# A helical minibinder against an XRE-family transcriptional regulator

## The starting design and its site

The starting design is an 85-residue minibinder that lies across the helices and loops of its target, a Rhodobacterales transcriptional regulator containing an XRE-family HTH domain. All structures and binding effects described here are computed, not measured.

Target sequence: MQLAPEKIDVHVGSKLRFIRESNGMSQTQLASTVGLTFQQIQKYEQGKNRISASKLWQFSDVLGVSPNFFFDGLTDAPVGSNERINRKVAEAAAQLHQLEKPENRRHVLELIKLLRNTELAPTAMKAE

Starting design: MSREEVVRAARRLRRAVEREYFETGETRIARLANSVSNPRVLSEASAEELLRRAEELRRVAREKGSPALEEAEELYRILRRIVEA

Predicted structure:
């Protein structure tokens, strides 16, 4: 699923508008803070102008979010809806890394492989 | 542990509030949610101040029938637990 650049710019712009208004800032106030005109902010928010990476970083800093905020939800079909699961997976990976005994780490990895293989059993594939 | 729980609940809240914002133009819920869930706020404000803001958000979300009420209540419960610990 490849998104056209214009759709990405619209998404990023809508995220900018959301977080700017959530911070109680006008377009003029944001523009003044980052050295732009309010018209430039307006075009960014409408997705009519591309936001450079450096400017996106400045917006994230001013508005109190990470730069990743602006891309959140772009590929939300299965991935965004699974963000709670993805976070749990990341936490589990960190805990697995903290296991001091290599054999324990290996055992957990082998279990994951085994379980994944049983989920790909012919019955599951046939239901597709 | 409590910190990660707050961050996760805050992110869920922001997403729910963002959806409401784009569907209805609701800015009051969005501003209240940001005041308690913004990553900068979470790092700088005391748990007691966060709890006060979460309580206000929950009250207003209930009053307005916000679809983000469940997420606001979750964050409130987590913060209450932290303050009362």
């Amino acid at each position: 699923m490849q998104l056209a650049p214009e759709k990405i710019d619209v998404h990023v712009g809508s995220k900018l508008r959301f977080i700017r208004e959530s911070n109680g800032m006008s377009q003029t106030q944001l523009a003044s803070t980052v050295g732009l005109t309010f018209q430039q902010i307006q075009k960014y928010e409408q997705g009519k102008n591309r936001i450079s990476a450096s400017k996106l970083w400045q917006f994230s800093d001013v508005l109190g979010v990470s730069p990743n905020f602006f891309f959140d939800g772009l590929t939300d079909a299965p991935v965004g809806s699974n963000e709670r699961i993805n976070r749990k997976v990341a936490e589990a990976a960190a805990q697995l890394h903290q296991l001091e005994k290599p054999e324990n780490r290996r055992h957990v990895l082998e279990l994951i492989k085994l379980l994944r293989n049983t989920e790909l059993a012919p019955t599951a594939m046939k239901a597709e | 542990m409590s910190r990660e729980e707050v961050v996760r609940a805050a992110r869920r809240l922001r997403r729910a509030v963002e959806r409401e914002y784009f569907e209805t133009g609701e800015t009051r819920i969005a501003r209240l949610a940001n005041s308690v869930s913004n990553p900068r706020v979470l790092s700088e404000a005391s748990a007691e101040e966060l709890l006060r803001r979460a309580e206000e958000l929950r009250r207003v979300a209930r009053e307005k029938g916000s679809p983000a009420l469940e997420e606001a209540e979750e964050l409130y419960r987590i913060l209450r637990r932290i303050v009362e610990a």

On the binder's first helix, Val17, Glu18, Tyr21 and Phe22 gather around target Phe18, while binder Arg8, Arg11 and Arg12 lie near target arginines. The second helix meets target Ser22 through binder Arg31 and Asn34. Beyond it, binder Asn38 and Arg40 hydrogen-bond to the target backbone from Asp61 to Leu63.

Each candidate carries substitutions in the binder and is compared with the baseline, the best design up to that point.

## The helical face around target Phe18

Scoring V17W, Y21T and R31S suggests much poorer binding. The candidate has no reliable placement, so its contacts are unknown. Binder Val17 and Tyr21 both rest on target Phe18 in the baseline, and enlarging one while shrinking the other may spoil that fit. Serine may also fall short of target Ser22 and Gly24.

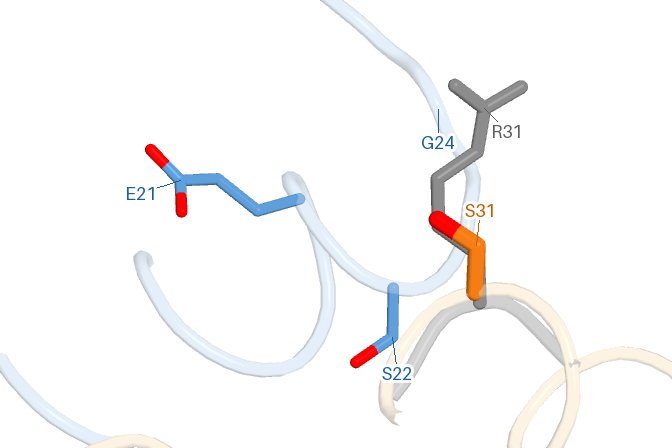
R31S on the earlier pose, with the old side chain gray, the new one orange, and target Glu21, Ser22 and Gly24 blue. Each close-up shows one of several predicted models, with close polar atoms joined by dashes; the description keeps to bonds found in a majority of the models.

For the binder carrying R11Q, E18F and A45L, predicted association is favored over the baseline. Position 18 trades a salt bridge with target Lys15 for ring packing against target Ser14, Lys15 and Phe18. Binder Gln11 gives up a bridge to target Glu83 but removes a like charge near target Arg87, and binder Leu45 makes no lasting contact. Broader packing and less repulsion may both help. All three substitutions are carried forward.

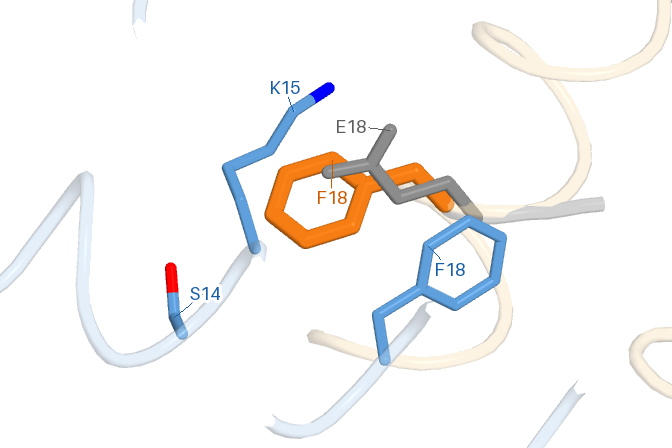
E18F beside target Ser14, Lys15 and Phe18.

The F18E, A30P and R40K variant's engagement is expected to fade sharply. Glutamate regains the bridge to target Lys15 but loses packing, which suggests that a ring matters more here than a charge pair. Binder Lys40 loses arginine's contacts with target Asp61 and Gly64. Proline still touches target Phe18, though it may strain the binder's second helix.

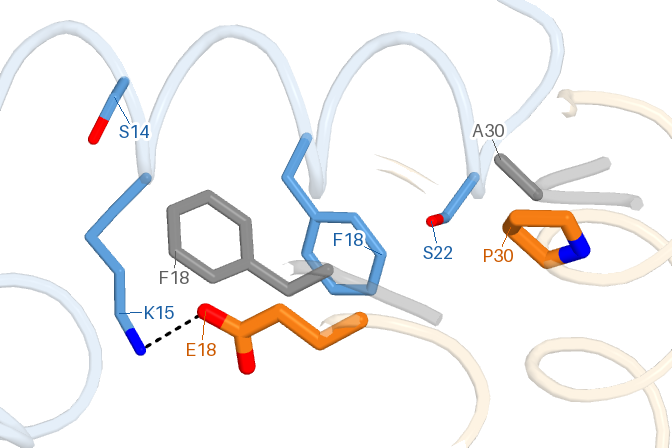
F18E and A30P beside target Ser14, Lys15, Phe18 and Ser22.

The candidate with Y21F, A30H and N34H enters as a large predicted regression, with no dependable pose. Phenylalanine lacks a hydroxyl to bond with target Glu21, and the histidines may crowd target Phe18 or disturb the bonds to target Ser22 and Asn23.

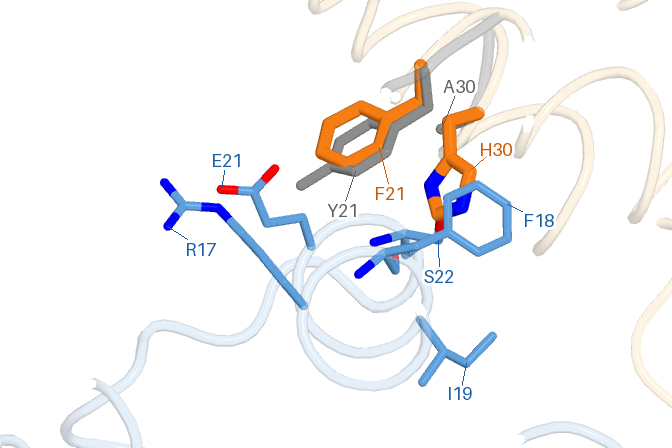
Y21F and A30H on the earlier pose, near target Phe18, Glu21 and Ser22.

The computed binding call for Y21D, A30V and R31E is a heavy loss, and the complex is unresolved. Plausibly, removing the ring that covers target Phe18 and bringing two carboxylates near target Glu21 replaces packing with repulsion.

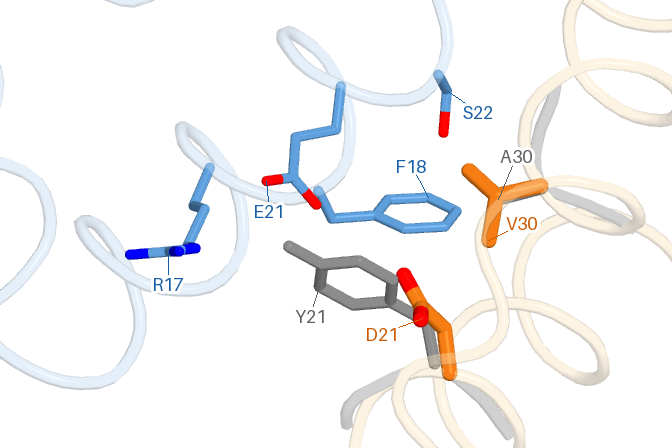
Y21D and A30V on the earlier pose, near target Arg17, Phe18, Glu21 and Ser22.

## The target's Gly64 loop and basic helix

Scoring R15E, N38K and P39F predicts far weaker binding, without a settled pose. Glutamate would face target Asp72 where arginine forms a salt bridge. Lysine may not reproduce asparagine's bond to the target Leu63 backbone, and phenylalanine adds bulk beside target Val65.

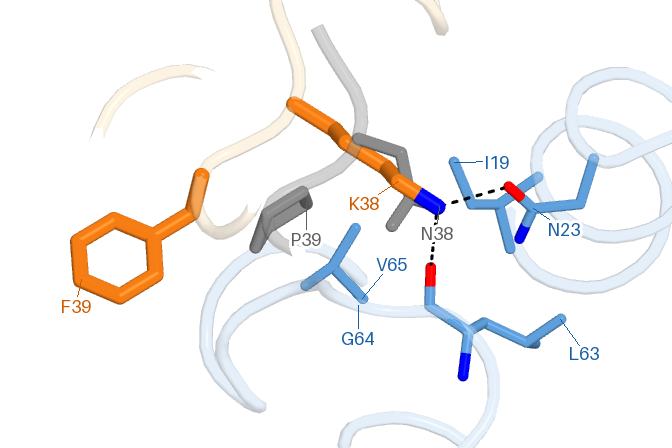
N38K and P39F beside target Leu63, Gly64 and Val65.

With F18Y, R19E and P39D, modelled association is favored over the baseline. Binder Tyr18 keeps the ring packing and adds a hydrogen bond to target Ser14. Position 19, previously without a steady partner, now forms salt bridges with target Arg84 and Arg87. Binder Asp39 still lies against target Val65 and gains bonds to the backbone of target Gly64 and Ser66. The Gly64 bond joins the two main chains, perhaps using the amide hydrogen that proline lacks.

The pose also shifts, bringing binder Arg14 onto target Phe69 and binder Phe22 onto target Val79. The credit cannot be divided among the three substitutions, which all enter the baseline.

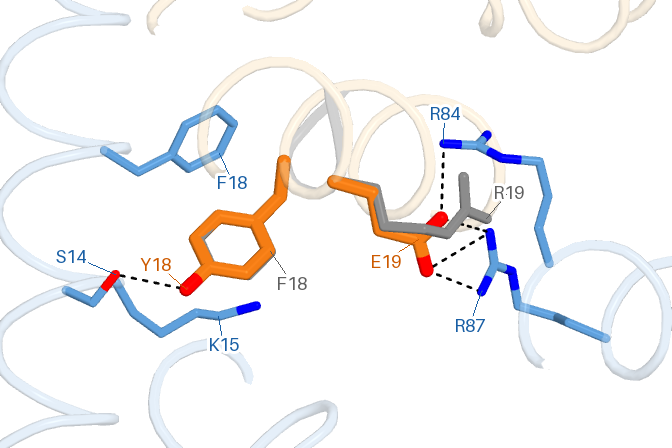
F18Y and R19E near target Ser14, Phe18, Arg84 and Arg87, with the old binder laid onto the new pose.

Predicted engagement falls steeply for Y18Q, E19R and D39F. Glutamine bonds to target Lys15 but leaves target Ser14, and arginine forfeits the bridges to target Arg84 and Arg87. Phenylalanine keeps the main-chain bond to target Gly64 but not the bond to target Ser66. Losing these polar contacts together probably explains the decline.

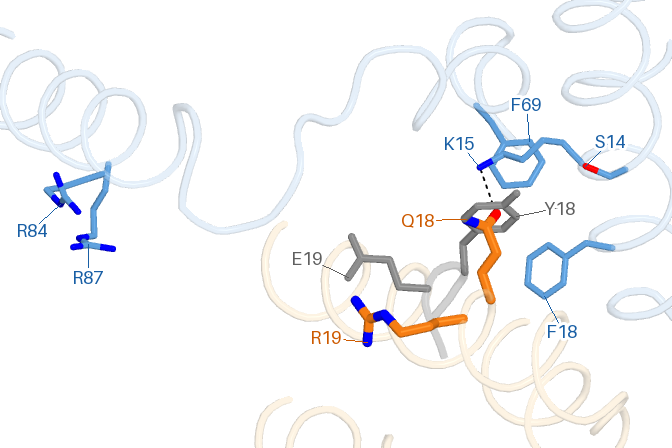
Y18Q and E19R beside target Ser14, Lys15, Arg84 and Arg87.

R12H, R15Y and N38Y register as a large computed regression, with no trustworthy placement. Histidine may not reach target Glu91 as arginine does. The tyrosines replace a charge paired with target Asp72 and a compact amide bonded to the backbone of target Leu63 and Gly64, roles that a large neutral ring seems unlikely to fill.

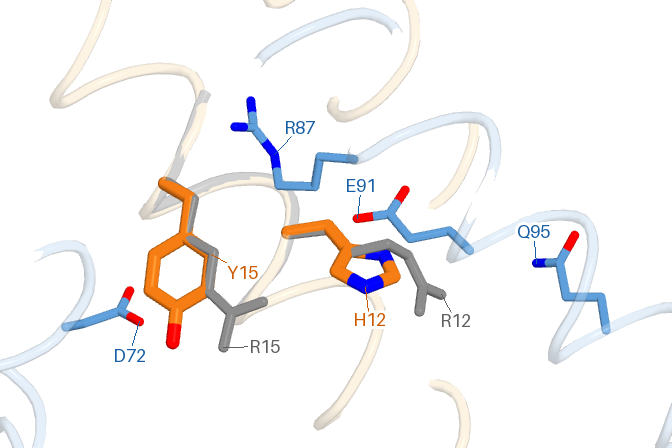
R15Y and R12H on the earlier pose, near target Asp72, Arg87 and Glu91.

The predicted binding call for Y21F, N38L and E74H is a large loss, and the pose is uncertain. Binder Glu74 only grazes target Gln95 in the baseline, so suspicion falls on the other two substitutions, which roughly preserve shape but remove groups that bond to target Glu21 and the Gly64 loop.

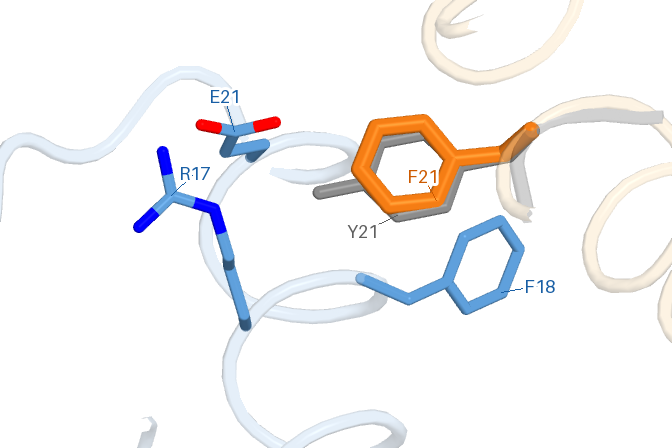
Y21F on the earlier pose, near target Arg17, Phe18 and Glu21.

Scoring R14S, T27S and E74Q suggests much poorer binding. Binder Ser14 only brushes target Phe69, where the long arginine packs, and positions 27 and 74 lose marginal contacts. The bridge to target Arg87 and the bond to target Leu63 also disappear, so binder Arg14 may help to hold the wider pose.

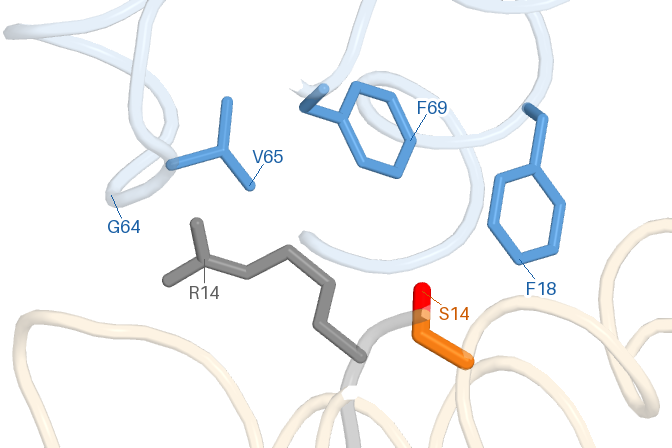
R14S beside target Phe18, Gly64, Val65 and Phe69.

## The surface around target Ser22

For the binder carrying A16G, A30Q and R31K, predicted association is strongly disfavored, and no firm pose shows why. The two alanines sit just within reach of the target's basic helix and Phe18 face, respectively. Glycine may loosen the first helix, glutamine may crowd the interface, and lysine may miss arginine's bond to the target Glu21 backbone.

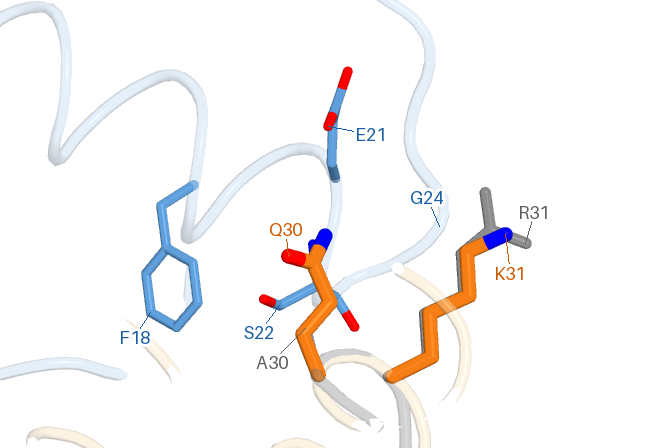
R31K and A30Q on the earlier pose, near target Phe18, Glu21 and Ser22.

The A16D, Y18E and N34Y variant's engagement is expected to weaken greatly. Aspartate gains salt bridges with target Arg87 and Lys88, and glutamate gains one with target Lys15 while losing target Ser14. Binder Tyr34 packs more widely but drops the hydrogen bonds to target Ser22 and Asn23, and contacts with target Phe69 and Asp72 vanish. The new charge pairs apparently cannot compensate.

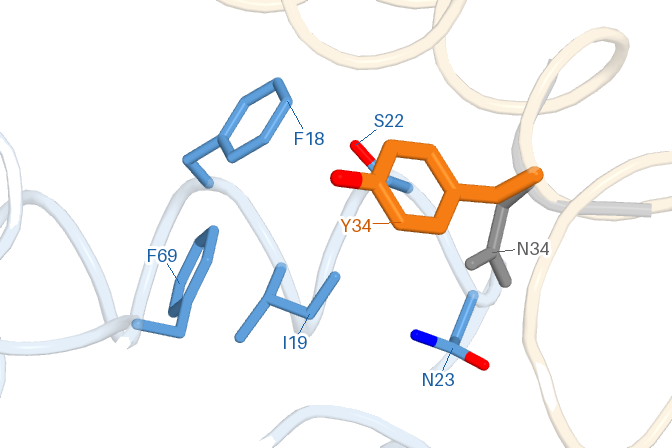
N34Y beside target Phe18, Ile19, Ser22 and Asn23.

A30Y, N38V and P67E enter as a severe modelled regression and cannot be placed reliably. Tyrosine may be too large beside target Phe18, and valine has no side-chain donor for the target backbone. The effect of replacing the proline that rests on target Arg84 is unclear.

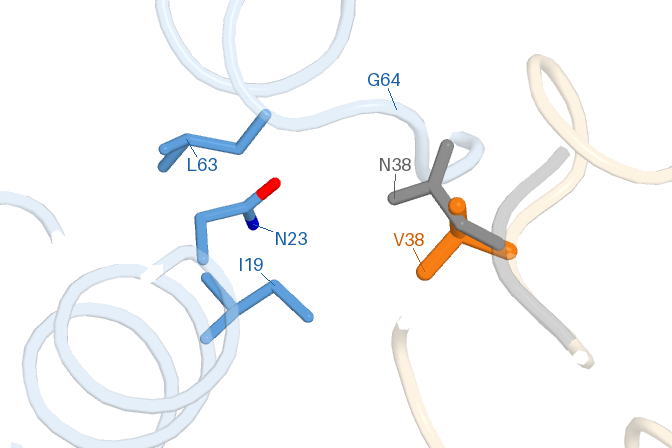
N38V on the earlier pose, near target Ile19, Asn23, Leu63 and Gly64.

The computed binding call for E23L, R31Q and E71Q is essentially no change, and the baseline is retained. In a shifted pose, binder Gln31 reproduces arginine's bond to the target Glu21 backbone and its packing on target Ser22, while position 23 remains peripheral. Binder positions 70 and 71 lose their bridges to target Lys88, and binder Phe22 leaves target Val79, suggesting that these contacts are dispensable.

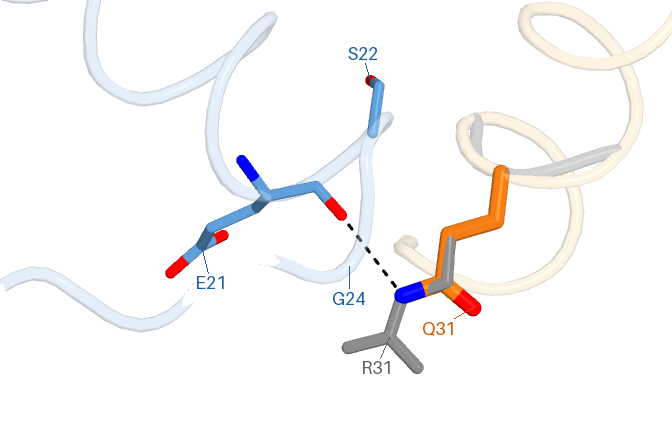
R31Q near target Glu21, Ser22 and Gly24, with the old binder laid onto the new pose.

## The aromatic face of the binder's first helix

Scoring R14K, Y18F and E20S predicts much poorer binding, with no credible pose. Phenylalanine cannot supply tyrosine's bond to target Ser14, yet it serves in an earlier baseline. Altered packing on target Phe69 may therefore contribute, as may the lower helix propensity of serine at position 20, where glutamate has no steady partner.

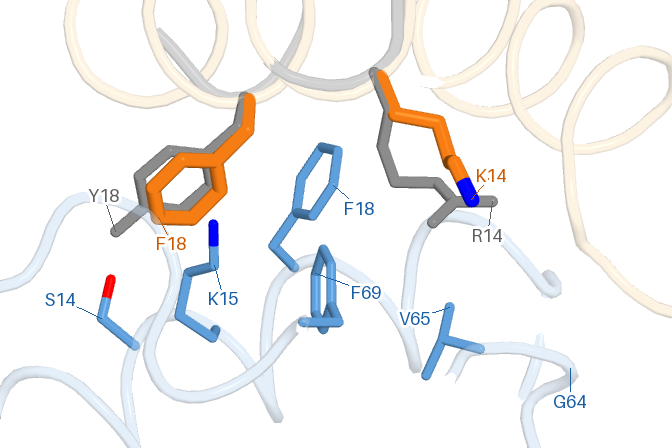
Y18F and R14K on the earlier pose, near target Ser14, Phe18 and Phe69.

With E20Q, Y21F and D39E, modelled association is strongly disfavored. Binder Gln20 stays off the target and binder Glu39 preserves the loop bonds, whereas binder Phe21 keeps its packing but loses the hydrogen bond to target Glu21. The pose shifts, breaking contacts with target Phe69, Val79 and Arg87. The missing hydroxyl is a plausible cause, though it is not isolated.

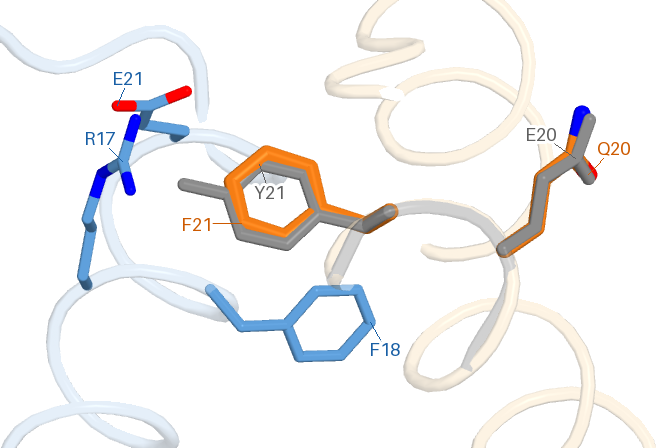
Y21F and E20Q near target Arg17, Phe18 and Glu21, with the old binder laid onto the new pose.

The Y21R, F22V and R31M variant's engagement is predicted to fade sharply, leaving its contacts undetermined. Two rings are removed, including one spanning target Phe18 and Glu21, and methionine cannot donate a side-chain bond to the target backbone. Both packing and hydrogen bonding probably suffer.

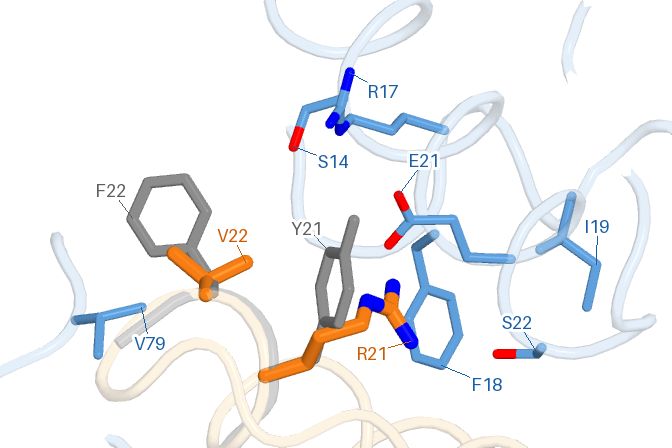
Y21R and F22V on the earlier pose, near target Phe18, Glu21 and Val79.

## The interface as a whole

The best design carries R11Q, E18Y, R19E, P39D and A45L relative to the start. It is predicted to bind far better, and its interface is modelled with confidence.

Final design: MSREEVVRAAQRLRRAVYEEYFETGETRIARLANSVSNDRVLSELSAEELLRRAEELRRVAREKGSPALEEAEELYRILRRIVEA

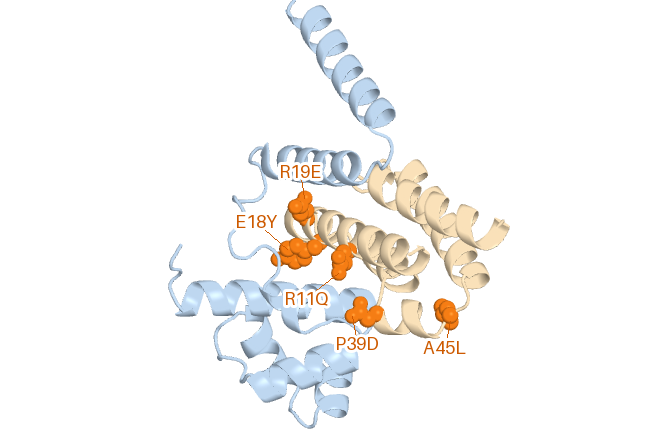
The final complex, with the target pale blue, the binder pale orange and side chains that differ from the start as orange spheres.

Because substitutions come in groups, the preferences at single positions are inferences. The predictions favor aromatic packing around target Phe18, with tyrosines at binder positions 18 and 21 that also bond to target Ser14 and Glu21. They favor compact polar residues along the target backbone, namely binder Asn34, Asn38 and Asp39, supported by Arg40. Charge is best matched locally, with binder Glu19 facing target Arg84 and Arg87, binder Arg15 facing target Asp72, and a neutral residue at position 11. Binder Arg14 supplies the reach to target Phe69, while position 31 accepts arginine or glutamine.

The predictions disfavor proline or added bulk at binder Ala30, removal of either tyrosine's ring or hydroxyl, and replacement of the two asparagines. Salt bridges to target Lys88 appear to offer little, and are a poor exchange for the central packing and hydrogen bonds.